Scientist: The target is HU-beta, a DNA-binding protein from Enterobacterales. The site spans strands, loops and a little helix, with many basic side chains. The binder has 91 residues.

Target sequence: MNKSQLINKISVDSCISKVAASRALNAMTASVIESLKNGDHVSLIGFGTFIVRIRTPRVVKNPQTGEKIFVKETKIPAFRAGRKLKNAVN

Starting binder: HHMSPSEREADEAQKRKELKQLYKKMRELRKDMRESKKKIESVKRQLEENKGDKKLQDKLDKQLNRARDRFYNARARHQDASIDVADIINT

Predicted complex (target, then binder):
């Protein structure tokens, strides 16, 4: 299912126009991006939670020069499924 | 989709059991986070105190990476447990 197919399904199932469904979906994804950017999670109870995970910083050696390199922590957006979603797929 | 009274009671009992386990896990993870953070600071201090010892520096760097891995893993697992708690409470 691609984005256009999802918009069509939202439109049919919610009895709203495709334009309205498209605007709602775009607002949802934009809101998630902004919330994660600000360091907040987005919790959709009964579905799952959009989060930011932190990749561990570490010291590694450059294999060519032998010099130490510090790899700083990085942020990775992720999704943690709730119980209802986990149960639905099993 | 309507649960019987006995099914509802079993579901609530399972939720209470899961919450108890999650809160216990969160307490253990907070302890692990504190201990690993102390280890990180200790190894950083040893690195600063022993700058001239190349072999010790290499050993301490490995210890630092392991301690950081432990801290970040425990923090991630604590975050996940906290999310799971909210999911159970609000469903």
């Amino acid at each position: 299912m691609n984005k256009s197919q999802l918009i069509n399904k939202i439109s049919v199932d919610s009895c709203i126009s495709k334009v309205a469904a498209s605007r709602a979906l775009n607002a949802m994804t934009a809101s998630v991006i902004e919330s994660l950017k600000n360091g907040d999670h987005v919790s959709l109870i009964g579905f799952g939670t959009f989060i930011v995970r932190i990749r561990t910083p570490r010291v590694v050696k450059n294999p060519q020069t032998g010099e130490k390199i510090f790899v700083k922590e990085t942020k990775i957006p992720a999704f943690r499924a709730g119980r209802k979603l986990k149960n639905a797929v099993n | 989709h309507h649960m019987s009274p006995s099914e509802r009671e079993a579901d609530e009992a399972q939720k209470r059991k899961e919450l108890k386990q999650l809160y216990k896990k969160m307490r253990e993870l907070r302890k692990d986070m504190r201990e690993s953070k102390k280890k990180i600071e200790s190894v950083k201090r040893q690195l600063e105190e022993n700058k001239g010892d190349k072999k010790l520096q290499d050993k301490l760097d490995k210890q630092l990476n392991r301690a950081r891995d432990r801290f970040y893993n425990a923090r991630a697992r604590h975050q996940d447990a906290s999310i799971d708690v909210a999911d159970i409470i609000n469903t």

Colleague: Every structure here, and every gain, loss or lack of change in binding, is computed rather than measured. Each mutant alters the parent sequence, meaning the best binder so far.

Scientist: True or false: Asp11 to Tyr with Tyr72 to Phe strengthens binding.

Colleague: False; predicted binding weakens. Tyr11, in the binder's first helix, gains a hydrogen bond to target Arg83. In the second helix, Phe72 still rests against target Ile54, Thr56 and Pro57 but lacks the hydroxyl that bonds to Glu73. That loss may outweigh the gain.

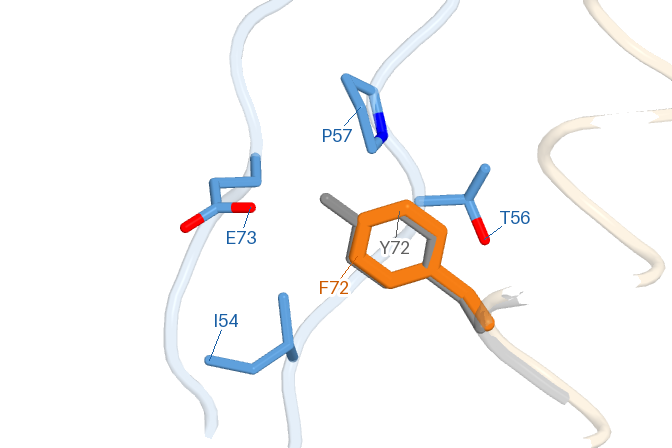
Tyr72 to Phe, with the old side chain gray, the new one orange, and target Ile54, Thr56, Pro57 and Glu73 blue. Throughout, dashed lines are the polar contacts of just the one model drawn; a bond that most other predictions lack is treated as absent in the text.

Scientist: I wonder how Gln57 to His with Ala76 to Met affects recognition.

Colleague: Predicted recognition is essentially the same, so the parent sequence stays. Along the second helix, His57 gives up a hydrogen bond to target Lys68, while the longer Met76 settles against target Arg53. The effects may cancel.

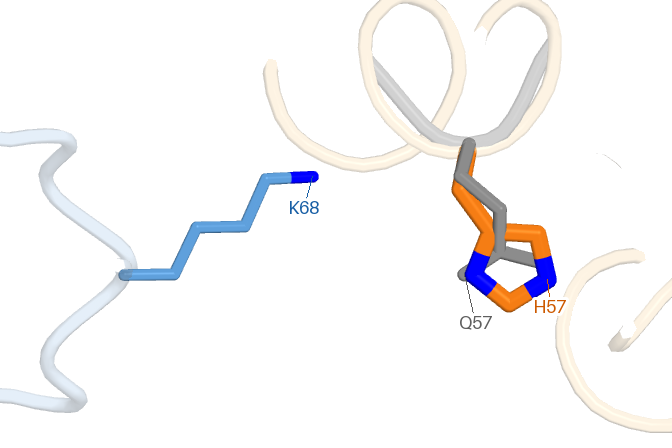
Gln57 to His beside target Lys68.

Scientist: Is Arg8 to Lys with Arg68 to Phe likely to hurt the interaction?

Colleague: No, it is predicted to help, and both mutations join the parent sequence. Position 8 has no lasting target contact either way. Phe68 keeps arginine's contact with target Pro57 and adds target Phe70, nonpolar rings that plausibly suit an aromatic neighbour better than a charged one. Binder Gln79 also gains a hydrogen bond to the backbone of target Val52.

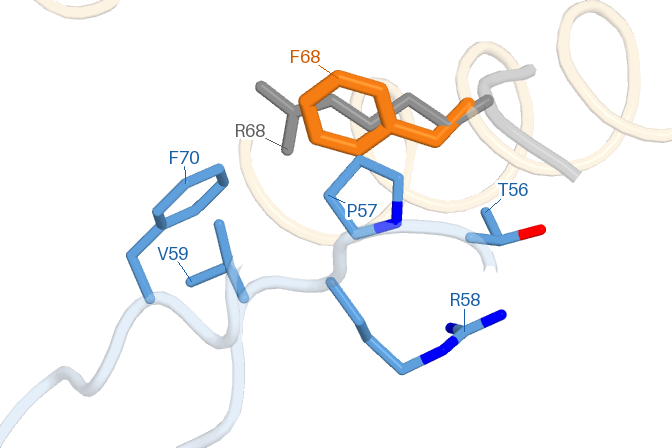
Arg68 to Phe near target Pro57 and Phe70.

Scientist: Glu18 to Met with Asp80 to Tyr: good idea or bad for binding?

Colleague: Neither, really. Modelled binding holds steady, and neither is kept. Glu18's salt bridge to target Arg83 and Asp80's to target Arg53 and Arg80 disappear. New packing may compensate: Met18 and binder Ile88 lie against Arg83, and Tyr80 against target Ile51, Arg53 and Arg80.

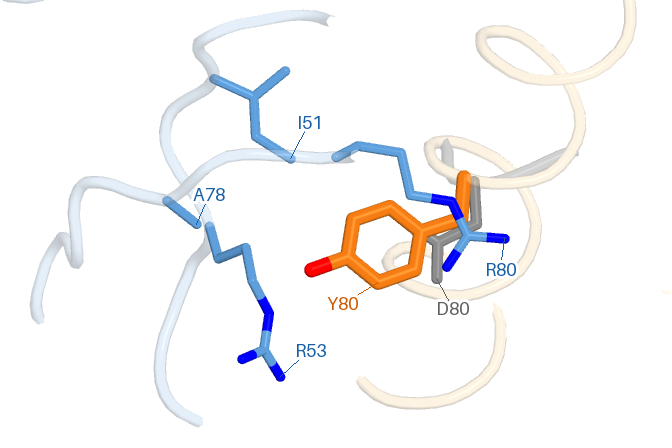
Asp80 to Tyr among target Ile51, Arg53 and Arg80.

Scientist: Classify binding after Leu64 to Asp with Asp69 to Lys: increased, decreased or unchanged.

Colleague: Decreased, and sharply, in the prediction. Position 64 only grazes target Val59 either way, but Lys69 replaces a salt bridge to target Arg58 with a positive charge near an already basic surface. Binder Gln57 and Gln79 each lose a hydrogen bond too. The charge reversal is a likely cause, though aspartate at 64 could also destabilise the helix.

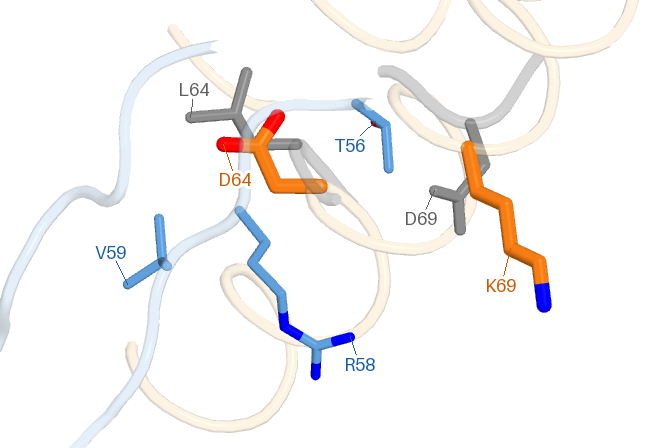
Asp69 to Lys and Leu64 to Asp near target Thr56, Arg58 and Val59.

Scientist: True or false: Glu18 to Asn with Asn65 to Trp strengthens binding.

Colleague: False; computed binding is far weaker. In the parent sequence, Glu18 pairs with target Arg83, while Asn65 fits against target Arg58 and Val59 and hydrogen-bonds to Val59's backbone. The mutant cannot be placed reliably on the target, so its contacts are unknown. Tryptophan may be too bulky for that spot.

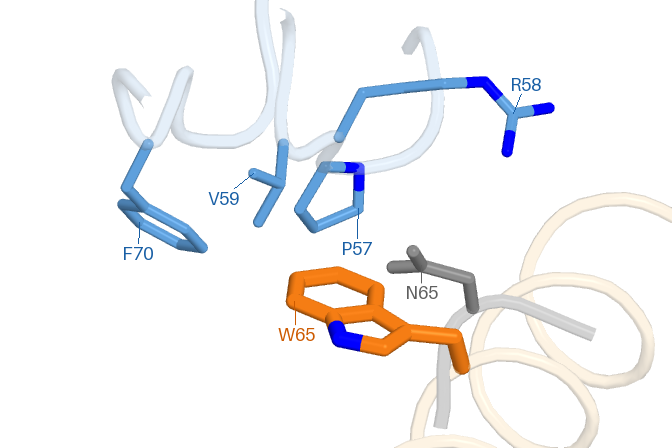
Asn65 to Trp with target Pro57, Arg58, Val59 and Phe70.

Scientist: How do Asp61 to Phe and Asn90 to Met affect recognition?

Colleague: It looks much the same in the prediction, and the parent sequence stands. Phe61 lies against target Val59 and Lys68 without aspartate's salt bridge to that lysine. Binder Gln57 loses its bond to Lys68 too, but binder Asp58 picks up a salt bridge there, perhaps compensating. Met90 touches target Ile45 as asparagine does.

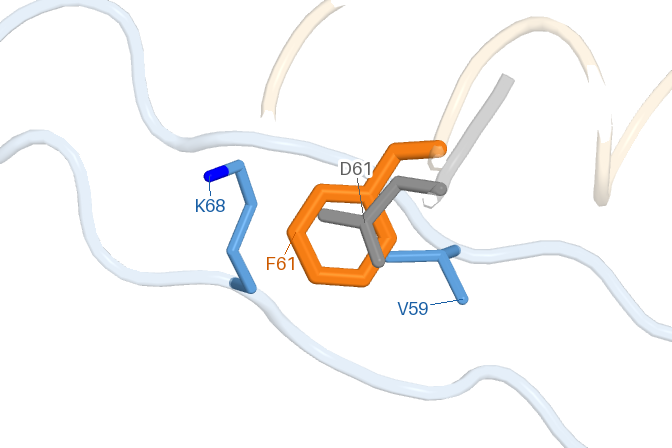
Asp61 to Phe beside target Val59 and Lys68.

Scientist: Would Lys62 to Asp with Phe68 to Leu hurt the interaction?

Colleague: No, it is expected to stay about the same, and neither mutation is adopted. Position 62 makes no persistent contact before or after. Leu68 keeps target Pro57 but loses Phe70, suggesting that a sizeable nonpolar side chain can serve without being aromatic.

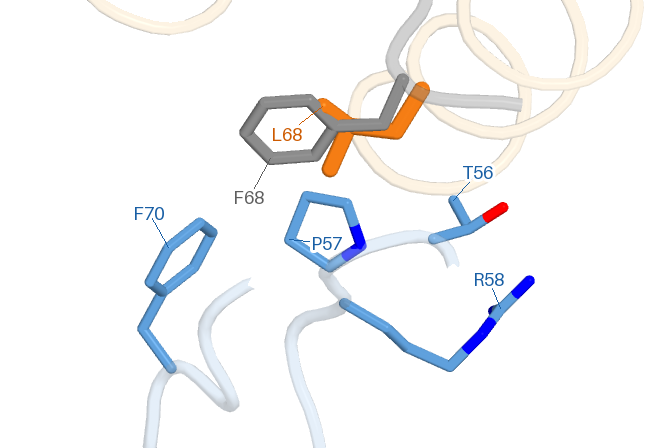
Phe68 to Leu near target Pro57 and Phe70.

Scientist: Ile83 to Val with Ala86 to Pro: good idea or bad?

Colleague: Good idea; predicted affinity rises, and both enter the parent sequence. Their own contacts don't explain it. Val83 meets target Thr49 and Arg80 as isoleucine does, and position 86 still only brushes target Ile45. Elsewhere, binder Gln79 gains packing against target Ile51, and binder Asp80 a backbone hydrogen bond to target Arg80. The end of the second helix may settle differently.

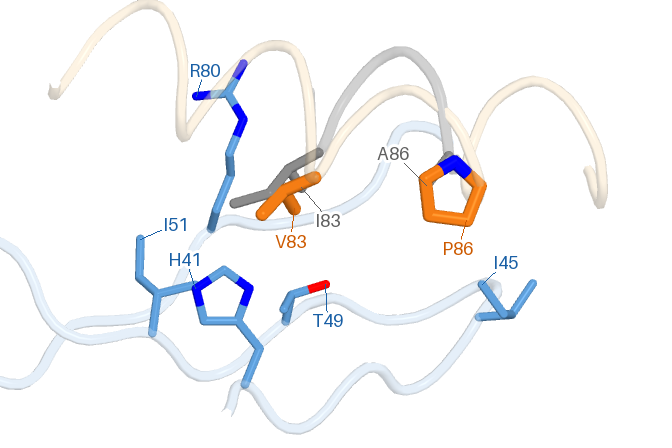
Ile83 to Val and Ala86 to Pro near target Ile45, Thr49, Ile51 and Arg80.

Scientist: Is binding increased, decreased or unchanged by Asp61 to Trp with Ile88 to Tyr?

Colleague: Decreased, as modelled. Trp61 retains contact with target Val59 and Lys68 but forfeits the salt bridge, and binder Asp58 switches from target Lys61 to Lys68. Position 88 still just skims target Arg83. Since phenylalanine is tolerated at 61, the larger ring or the lost Lys61 pairing may matter more than the missing charge.

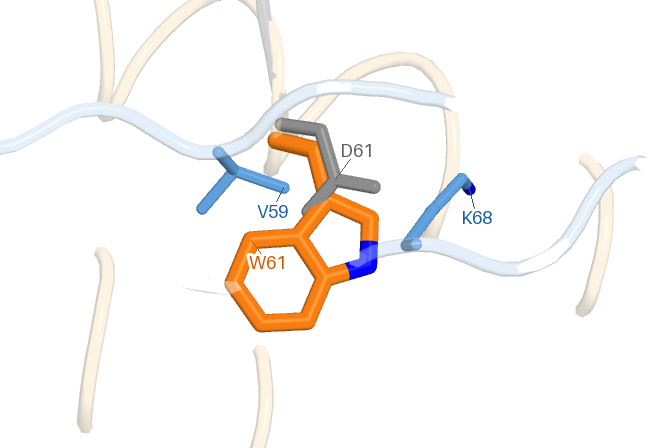
Asp61 to Trp beside target Val59 and Lys68.

Scientist: True or false: Lys15 to Arg with Phe68 to Ala strengthens binding.

Colleague: False; binding is predicted to weaken. Alanine is too short to reproduce the ring's packing against target Pro57 and Phe70. On the first helix, Arg15 brings a positive charge close to target Arg83, which lysine hardly reaches. Both could contribute.

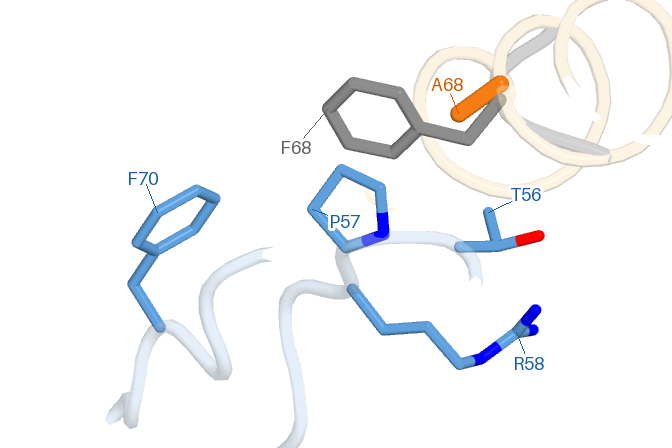
Phe68 to Ala near target Thr56, Pro57 and Phe70.

Scientist: I wonder what Asn65 to Leu with Arg75 to Lys does to recognition.

Colleague: Predicted recognition suffers badly. Leu65 still sits against target Arg58 and Val59, but its side chain cannot hydrogen-bond to Val59's backbone. Nearby, binder Asp58 loses its salt bridge and Asp61 its packing. Position 75 makes only glancing contact either way, so the missing amide at 65 is the likelier cause.

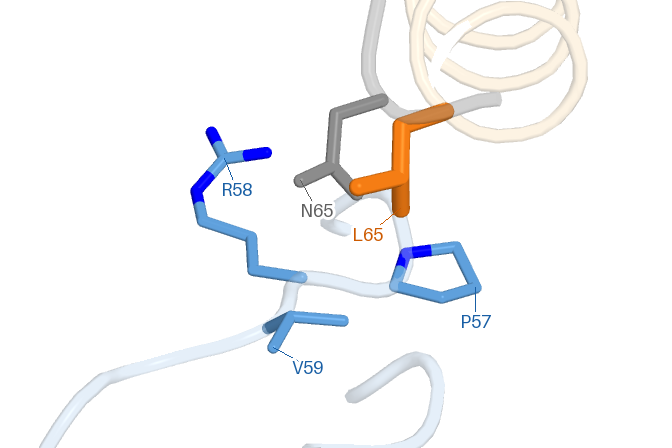
Asn65 to Leu beside target Pro57, Arg58 and Val59.

Scientist: Is Asp87 to Ser with Ile88 to Met likely to hurt?

Colleague: Yes, the computed interaction weakens. Asp87 nestles against target Gly82 and hydrogen-bonds to the backbone of Arg83, a natural role for a carboxylate. The shorter serine does neither, and Met88 loses isoleucine's faint contact. Binder Glu18's salt bridge and Gln79's hydrogen bond to target His41 also go, so Asp87 may help position this whole end.

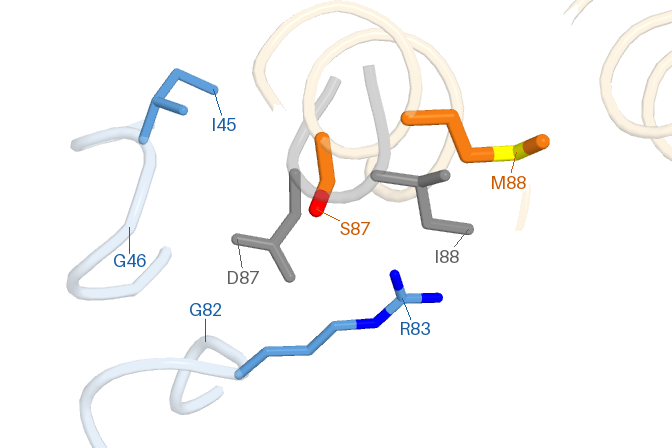
Asp87 to Ser and Ile88 to Met near target Ile45, Gly82 and Arg83.

Scientist: Asp69 to Gln with Thr91 to Trp: good idea or bad?

Colleague: Bad idea; modelled binding drops. Neutral Gln69 loses the salt bridge to target Arg58. At the binder's tip, Trp91 turns a light touch on target Arg83 into packing, apparently too little to compensate.

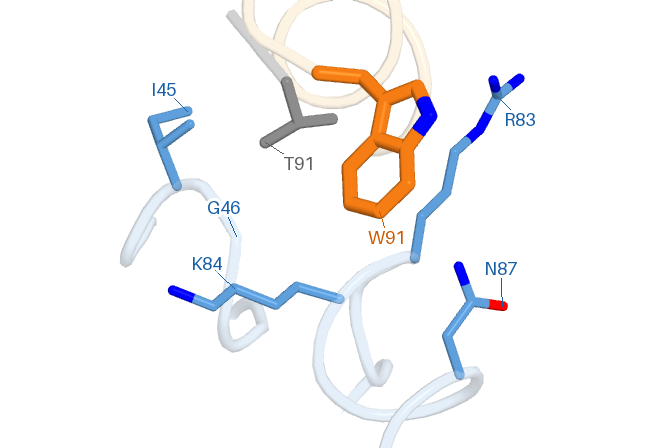
Thr91 to Trp near target Ile45, Gly46 and Arg83.

Scientist: Classify the effect on binding of Asn65 to Glu with Ile88 to Val.

Colleague: A large predicted decrease. Glu65 gains a salt bridge to target Arg58 but loses asparagine's packing and its bond to the backbone of target Val59. Binder Asp58, Asp61 and Phe68 each shed a contact, while position 88 stays marginal. A complementary charge seems a poor substitute for asparagine's fit.

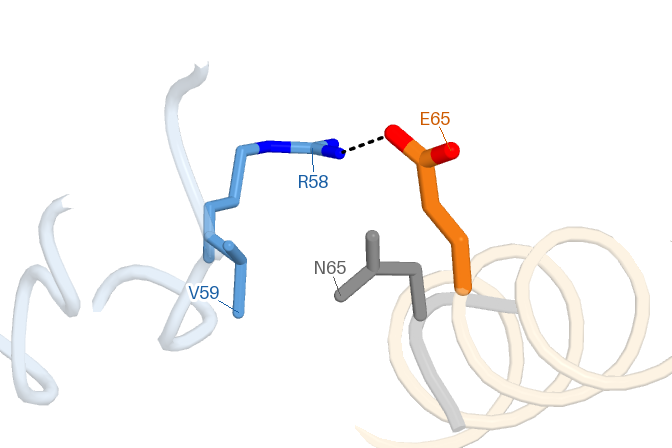
Asn65 to Glu beside target Arg58 and Val59.

Scientist: True or false: Tyr72 to Glu with Asp87 to Asn strengthens binding.

Colleague: False; predicted binding is much weaker. Glu72 trades tyrosine's contacts with target Ile54, Pro57 and Glu73 for a salt bridge to Arg55 and hydrogen bonds to Thr56. Asn87 bonds to the target backbone at Gly46 instead of Arg83, and binder Phe68 loses target Phe70. The new bonds may reflect a shifted, poorer fit.

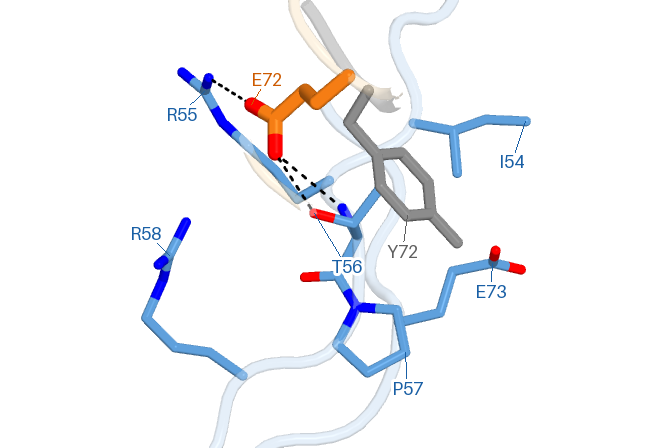
Tyr72 to Glu among target Ile54, Arg55, Thr56, Pro57 and Glu73.

Scientist: What happens to recognition with Lys15 to Trp and Asp87 to Leu?

Colleague: It suffers greatly in the prediction. Trp15 finds no stable contact. Leu87 lies against target Ile45, abandoning Gly82 and the backbone bond to Arg83, and binder Gln79 again loses its bond to target His41. Nonpolar packing apparently cannot replace aspartate's anchoring.

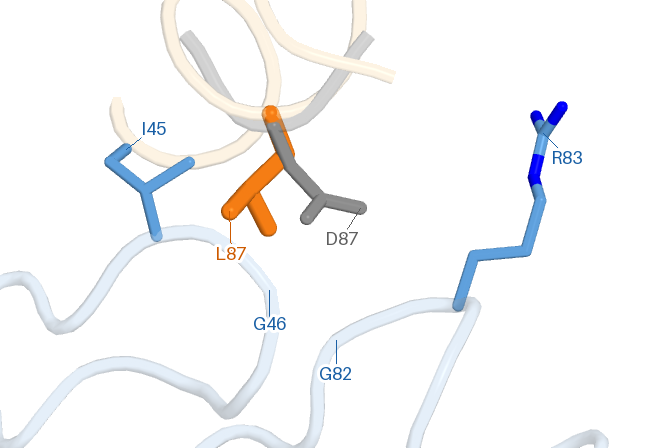
Asp87 to Leu near target Ile45, Gly82 and Arg83.

Scientist: Would Asn90 to Tyr with Thr91 to Ser hurt the interaction?

Colleague: No, it is expected to stay about the same, so neither is kept. Tyr90 makes fuller contact with target Ile45, while Ser91 retains only a light touch on target Arg83. Extra packing at this edge seems to add little.

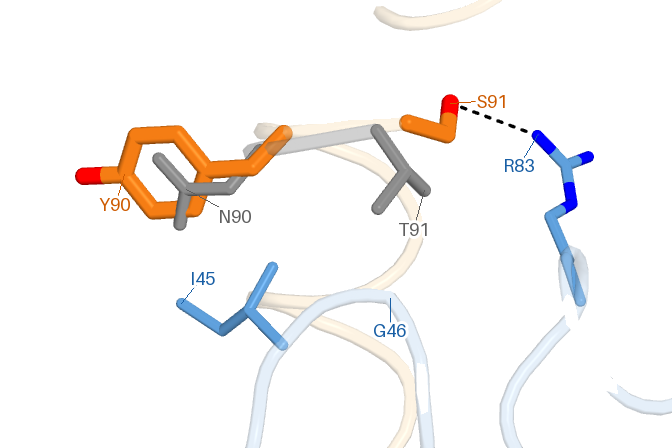
Thr91 to Ser and Asn90 to Tyr near target Ile45, Gly46 and Arg83.

Scientist: Asp61 to Glu with Phe68 to Arg: good idea or bad?

Colleague: Bad idea; computed binding falls steeply. Glu61 preserves the salt bridge to target Lys68, but both it and binder Asn65 lose packing against target Val59. Arg68 keeps target Pro57, loses Phe70 and returns a positive charge to a basic site. Either mutation could share the blame.

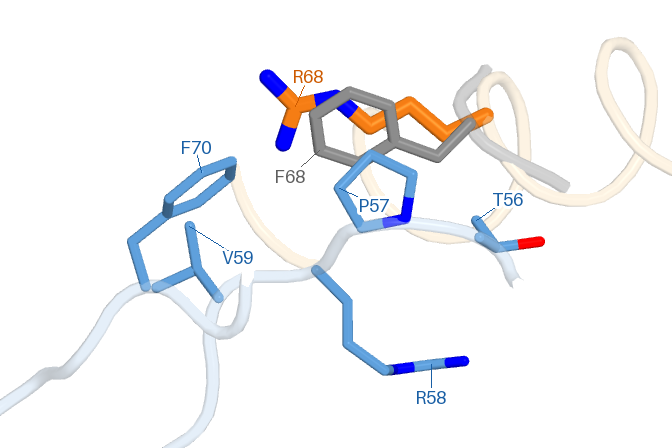
Phe68 to Arg near target Pro57, Val59 and Phe70.

Scientist: Which design comes out best overall?

Colleague: The one carrying Arg8 to Lys, Arg68 to Phe, Ile83 to Val and Ala86 to Pro, predicted to bind far better than the start.

Final binder: HHMSPSEKEADEAQKRKELKQLYKKMRELRKDMRESKKKIESVKRQLEENKGDKKLQDKLDKQLNRAFDRFYNARARHQDASVDVPDIINT

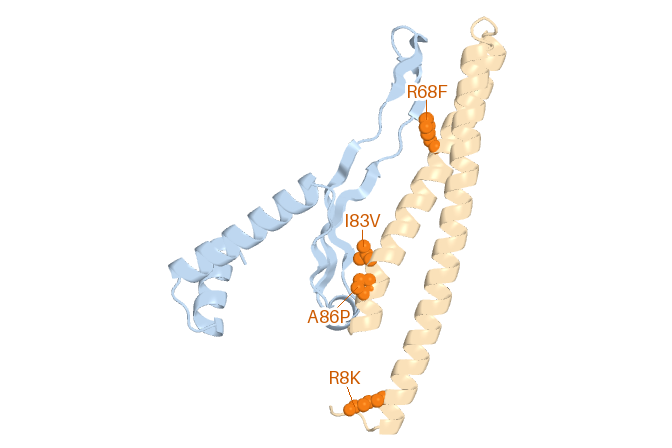
The whole final complex, with the target pale blue, the binder pale orange and side chains that differ from the start as orange spheres.

Scientist: What does this target want from a binder?

Colleague: The mutations come in pairs, so individual roles are inferences, but the predictions favor a second helix anchored to the target's backbone at two places: Asn65 at target Val59, and Asp87 at target Arg83. Every mutant replacing either fares worse. Between them, they favor a sizeable nonpolar residue at 68 against target Pro57, an acid at 69 for target Arg58, and tyrosine at 72 for packing and a hydrogen bond to target Glu73.

Binder Asp58, Asp61, Asp80, Asp84 and Glu18 pair with the target's basic side chains, though some of those bridges can be traded for packing. Gln79 adds hydrogen bonds, and Val83 and Pro86 are favored together. The predictions argue against a tiny side chain at 68, positive charge at 68 or 69, and exchanging either backbone anchor for bulk or a new salt bridge.